# Designing a minibinder against the protease Prp

The target was Prp, a ribosomal-processing cysteine protease from Bacillota.

Target sequence: MILVKITDDLNGARVLVTGHANYALKGKDIVCSAVSTLVQHTIYNAESYVKSNEDGNYNVLFDTSDRDTYVLLKSFECSIKQLAKQYPDYIKVVDEYEI

Starting binder, 83 residues: SPSPAEKLRRARRILAFMLRTAPERNEAFERLIEEVARQEEAGSQESVRRAAEQLEEFARNTTDLDSDLRLAVRLAIRILERQ

Modelled complex:
């Protein structure tokens, strides 16, 4: 299962992506590929800094004071939640609310 | 592009965001945030360059810095160096 953990407040946001879908064999897992594509699209176009590894895990910090970055992050949240609805056994999204 | 003061404000906010989640106090990191805040008060192009240099030096000299706090320092530098 892929765990997507989102923490945000007025000063910034963090997205942590860990685990594997195990939907299909390595190199053929469309769920892992879809999650990776959404994450990479978001971080590449946002004011962000990422630490990633070879397993497709991500630790990304976003400057949500930047308006375009905030919009991209909200788009990501919507899209990843829709993807989790399609693959409920393979993706879990958790919001960690902070003030 | 954001003003020098706005870049410094955003850098300070990112550092504060990550420090708030830290399990223990980090007095050196708190002082780093205060340095960025002082540069924000000046709000000049020179203040942006000085803050970026201070962040780079901190990252270089603090080899045991928590990886999440290091991530915040890297993003803060990127914000300050953006066109």
């Amino acid at each position: 299962m892929i765990l997507v953990k989102i923490t945000d407040d007025l000063n910034g946001a963090r997205v942590l992506v860990t685990g594997h879908a195990n939907y299909a064999l390595k190199g053929k897992d469309i769920v892992c590929s879809a999650v990776s594509t959404l994450v990479q699209h978001t971080i590449y176009n946002a004011e962000s800094y990422v630490k990633s590894n070879e397993d497709g895990n991500y630790n990304v910090l976003f400057d949500t004071s930047d308006r375009d970055t905030y919009v991209l992050l909200k788009s990501f949240e919507c899209s990843i939640k829709q993807l989790a609805k399609q693959y409920p056994d393979y993706i879990k999204v958790v919001d960690e609310y902070e003030i | 592009s954001p003003s020098p003061a706005e870049k410094l404000r955003r850098a300070r906010r990112i550092l504060a965001f990550m420090l708030r989640t830290a399990p223990e106090r980090n007095e050196a990191f708190e002082r780093l945030i205060e340095e960025v805040a002082r540069q924000e008060e000046a709000g000049s192009q020179e203040s942006v360059r000085r803050a970026a240099e201070q962040l780079e030096e901190f990252a270089r000299n603090t080899t045991d810095l928590d990886s999440d706090l290091r991530l915040a320092v890297r993003l803060a530098i990127r914000i300050l160096e953006r066109q």

The site was a face of Prp built from strands and adjoining loops, spanning T7–R14, E47–K51 and N59–D66. Helices 1 and 4 of the binder lay across it. All structures and binding effects here were computed, not measured, and may be mistaken. Each variant was built on the running best, and its changes were carried forward only if it improved on that design.

## 1. R9→K + R20→M

R9→K + R20→M in the binder was expected to lower affinity for the target sharply. Both positions sit on helix 1. R9 had only grazed target S65, but R20 had formed a salt bridge with target D9, and neither replacement held a steady contact. Binder R10 also lost its contacts with target D63 and D66. Losing charge pairs at both ends of the helix probably contributed.

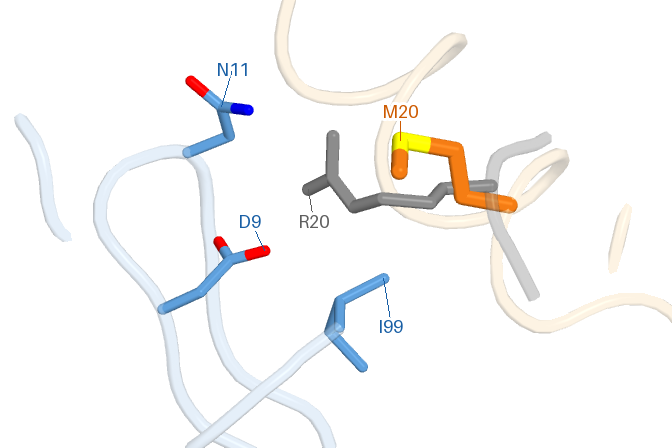
R20→M near target D9, N11 and I99, with the old side chain gray, the new one orange and target residues blue. Only one of the repeated predictions is pictured each time, with dashes for its possible hydrogen bonds; the description keeps to bonds found in a majority of the models.

## 2. D68→E + L75→I

Relative to the running best, D68→E + L75→I seemed to strongly disfavor complex formation, and the model could not place the binder reliably. On helix 4, D68 had paired with target R14 and hydrogen-bonded to N59, while L75 had nestled against target S48, Y49, L61 and F62. Both changes preserved chemical character, which suggested that reach or branching mattered at one or both positions.

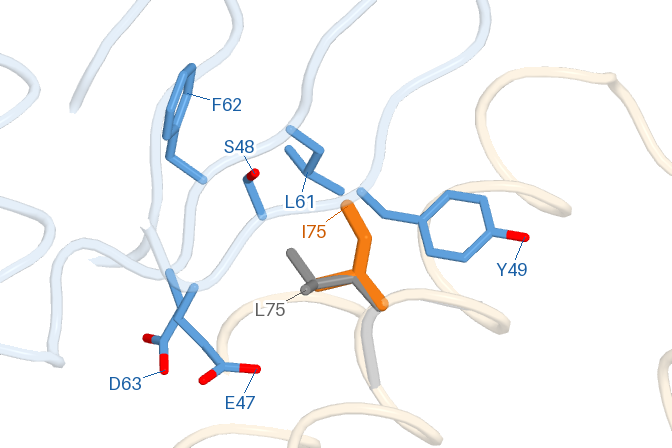
L75→I overlaid on the earlier pose, near target S48, Y49, L61 and F62.

## 3. M18→R + R78→M

Under M18→R + R78→M, the predicted interface became much weaker, with no dependable binding arrangement. M18 on helix 1 had touched target L61, a nonpolar partner poorly suited to arginine. R78 on helix 4 had bonded to target E47 and the S48 backbone, which a methionine side chain could not replicate. Either mismatch could have been responsible.

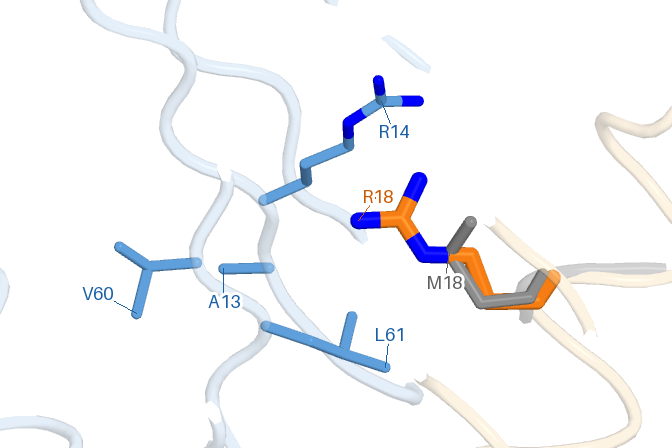
M18→R overlaid on the earlier pose, near target R14, V60 and L61.

## 4. F17→M + L71→Q

Against the target, the F17→M + L71→Q variant performed far worse than the running best in the prediction, and its placement was uncertain. The ring of binder F17 had covered target T7, D9, N11–R14 and L61, while binder L71 had rested on Y49, N59 and L61. Trading a broad ring for a flexible chain, and a leucine for a polar amide, plausibly eroded the nonpolar core.

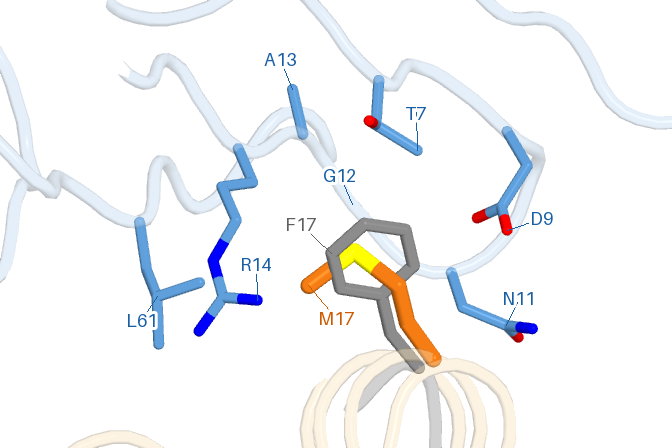
F17→M beside target T7, D9, N11–R14 and L61.

## 5. R78→K + R82→I

Introducing R78→K + R82→I was predicted to raise binding, and this variant became the running best. K78 kept the hydrogen bond to the target S48 backbone. I82, in the binder's terminal loop, only brushed target E47. Both arginines had formed salt bridges with E47 and neither replacement did in this model, so the contacts did not explain the gain.

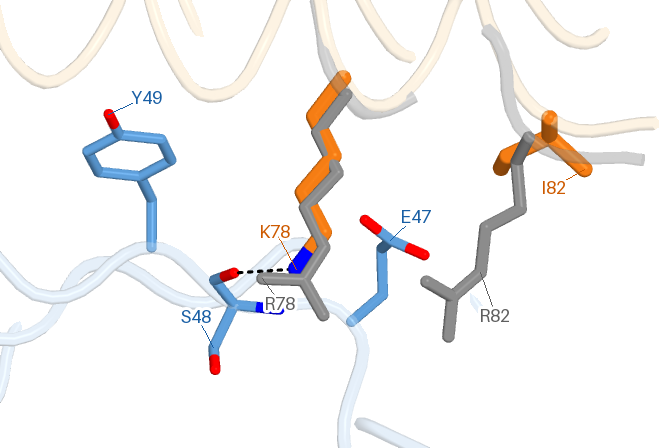
R78→K + R82→I beside target E47, S48 and Y49.

## 6. F17→L + R20→F

F17→L + R20→F in the binder was expected to reduce affinity greatly, and no trustworthy complex emerged. Leucine offered less surface than F17 to the target strand around G12 and A13, and phenylalanine could not replace the charge pairing of R20 with target D9. Both positions had featured in earlier setbacks, though never alone.

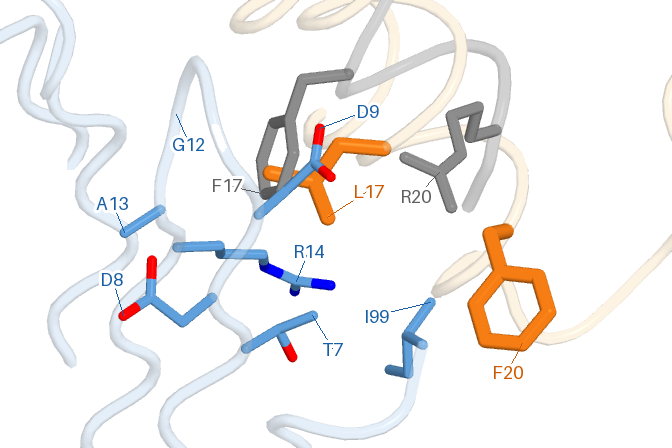
F17→L + R20→F near target T7, D9, G12, A13 and R14.

## 7. R10→F + L71→F

Compared with the running best, R10→F + L71→F appeared to disfavor the complex heavily, leaving the binder's position unresolved. Binder R10 had formed salt bridges with target D63 and D66, an acidic patch with little to offer an aromatic ring. Binder L71 had fitted among target Y49, K51 and L61, where phenylalanine may have been too bulky.

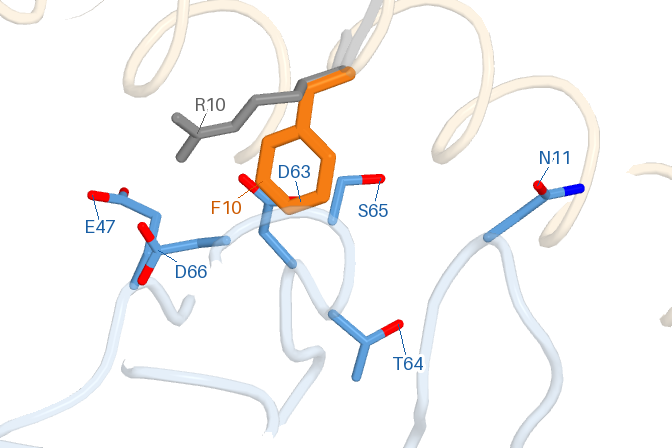
R10→F overlaid on the earlier pose, near target D63, S65 and D66.

## 8. S67→N + A72→H

With S67→N + A72→H on helix 4, the modelled interface became far weaker. S67 had hydrogen-bonded to target K51, which N67 scarcely reached. H72 pressed against target L61, which alanine had only skimmed. Binder L71 gained contact with target N59, but M18 lost L61 and L75 lost F62. The larger histidine may have displaced these neighbors.

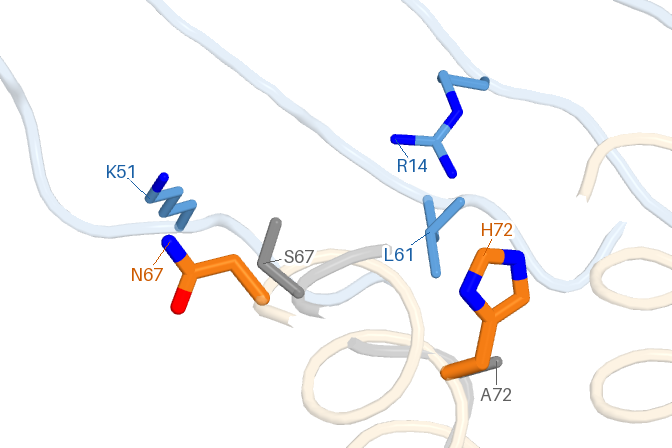
S67→N + A72→H near target R14, K51 and L61.

## 9. R13→W + I14→Y

The R13→W + I14→Y variant fared far worse than the running best in the computation, which found no convincing fit. Binder R13 had hydrogen-bonded to target N11, S65 and the L10 backbone, and I14 had lain against target L61 and D63. Two large aromatics on helix 1 probably disrupted that polar network or crowded the surface.

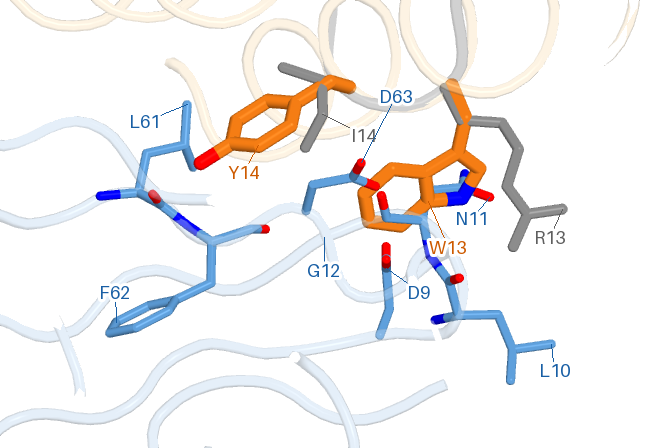
R13→W + I14→Y overlaid on the earlier pose, near target L10, N11, L61 and D63.

## 10. D68→I + A72→L

Introducing D68→I + A72→L was predicted to lower binding steeply, and the docking became unreliable. Isoleucine removed the charge that had paired binder D68 with target R14. Leucine, like histidine before it, added bulk at binder position 72 beside target L61, where there may have been little room.

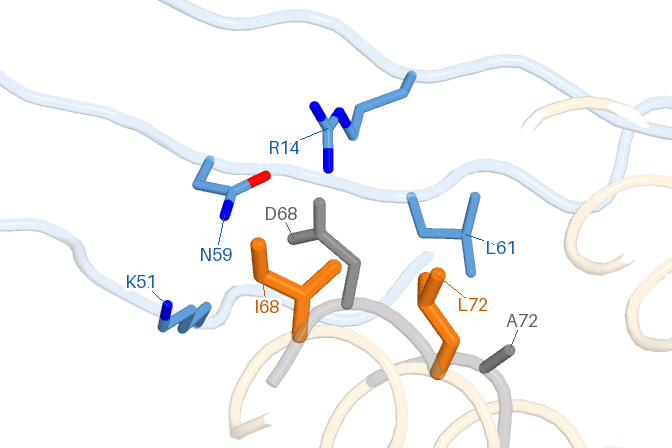
D68→I + A72→L overlaid on the earlier pose, near target R14, N59 and L61.

## 11. F17→M + I79→V

F17→M + I79→V in the binder was expected to cut affinity severely, with no clear bound position. Methionine again replaced the ring that had covered the target's G12 region, and valine shortened the helix 4 side chain touching target D63. The recurrence cast suspicion on losing F17, without clearing V79.

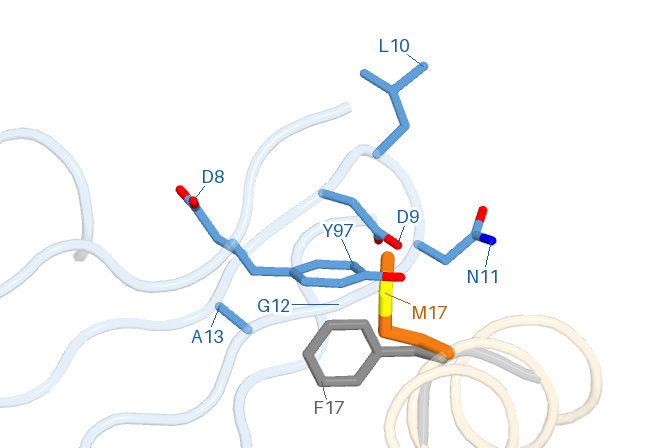
F17→M overlaid on the earlier pose, near target D9, N11, G12 and A13.

## 12. R9→D + K78→T

Relative to the running best, R9→D + K78→T seemed to disfavor complex formation. Neither new residue made a lasting contact, and threonine was probably too short to keep the lysine's bond to the target S48 backbone. Binder R10 also lost target S65, and R13 lost its bond to the L10 backbone, although L71 gained N59. An added negative charge near the target's acidic loop may have unsettled helix 1.

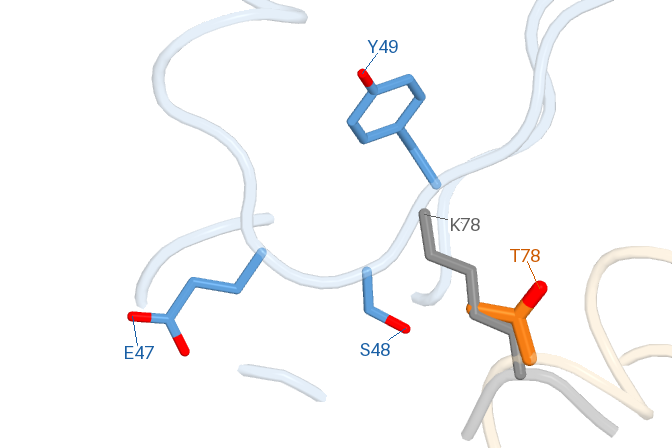
K78→T beside target E47, S48 and Y49.

## 13. L71→R + K78→R

Under L71→R + K78→R, the computed interface became much weaker and its geometry doubtful. R78 restored a residue that had been compatible with the starting complex, making R71 the likelier cause. It put a positive charge where leucine had met target Y49 and L61, close to the like-charged K51.

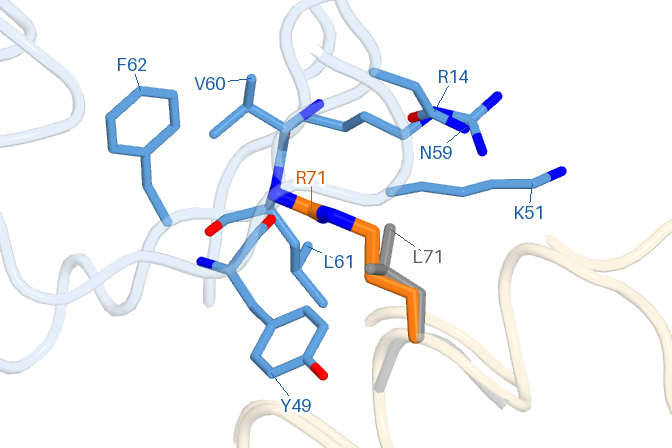
L71→R overlaid on the earlier pose, near target Y49, K51, N59 and L61.

## 14. P2→L + R74→M

Against the target, the P2→L + R74→M variant was predicted to outperform the running best, and it took that place. Binder position 2, in the opening loop, had no steady contact either way. M74 on helix 4 leaned on target Y49 as arginine had, and an uncharged chain may have suited that ring better, though the change was not tested alone. Binder L71 shifted from target K51 to N59, and S67 lost its hydrogen bond to K51.

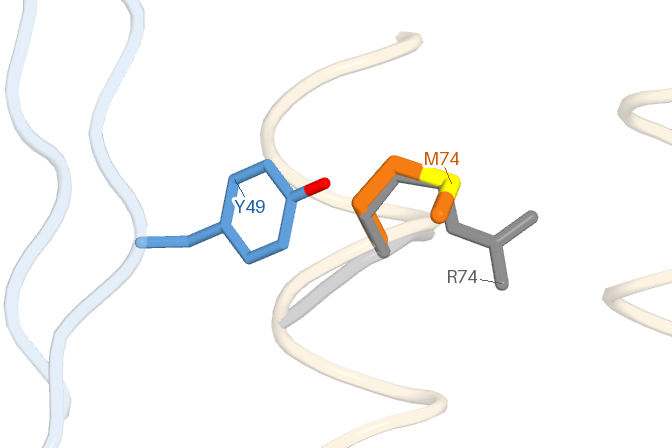
R74→M beside target Y49.

## 15. S3→P + A52→V

Introducing S3→P + A52→V was predicted to leave binding about the same, so neither change was kept. Binder position 3 in the opening loop and position 52 on helix 3 made no stable target contact before or after, consistent with the neutral result.

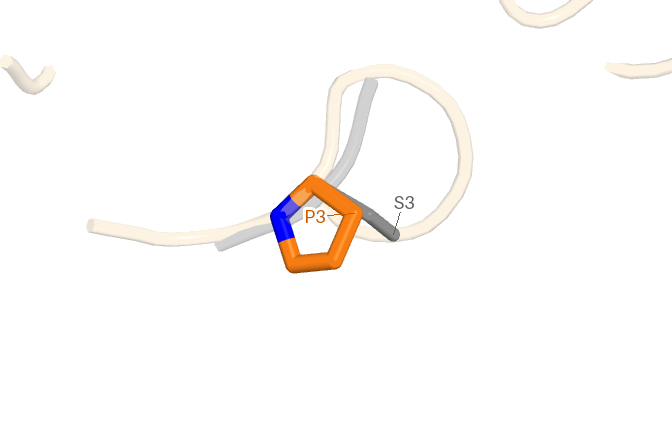
S3→P, with no target residue close enough to draw.

## 16. K78→F + I79→V

K78→F + I79→V in the binder was expected to lower affinity drastically, and the complex could not be modelled with confidence. In the running best, K78 formed a salt bridge with target E47 as well as its S48 backbone bond, and phenylalanine could make neither. Valine may also have loosened the contact with target D63.

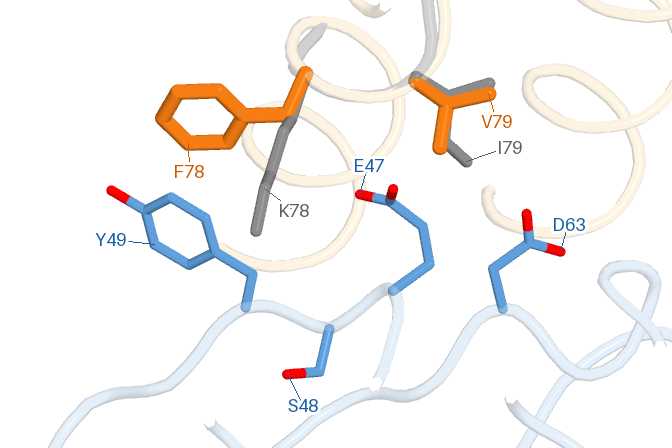
K78→F + I79→V overlaid on the earlier pose, near target E47, S48, Y49 and D63.

## What the predictions favored

The best design was variant 14, carrying P2→L + R74→M + R78→K + R82→I. It was predicted to bind better than the start, with a confidently modelled interface.

Final binder: SLSPAEKLRRARRILAFMLRTAPERNEAFERLIEEVARQEEAGSQESVRRAAEQLEEFARNTTDLDSDLRLAVMLAIKILEIQ

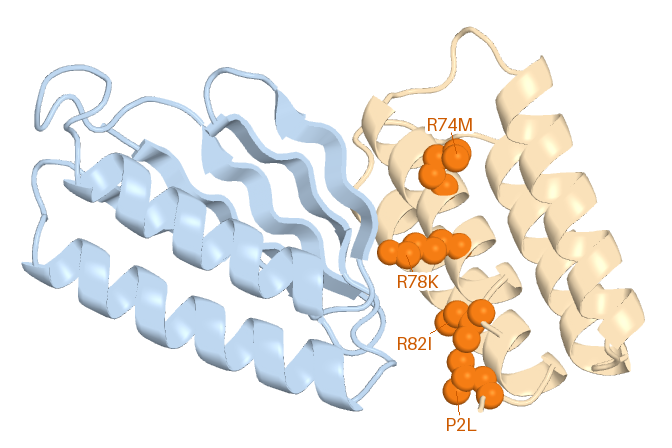
The final complex, with the target pale blue, the binder pale orange and the side chains that differ from the start as orange spheres.

Because changes came in pairs, preferences at single positions remained inferences. The predictions favored a nonpolar center, with binder I14, F17, M18, L71 and L75 gathered around target L61. They favored a broad ring at 17, leucines at 71 and 75, a small residue at 72, methionine at 74 against target Y49, and isoleucine at 79 beside target D63.

Around that center, they favored matched polar partners: binder R10 with target D63 and D66, R13 with the L10–N11 loop, R20 with D9, D68 with R14, and a long basic side chain at 78 with E47 and the S48 backbone. The changes to avoid were those that stripped these charges, replaced the F17 ring, put polar groups into the center or added bulk beside target L61.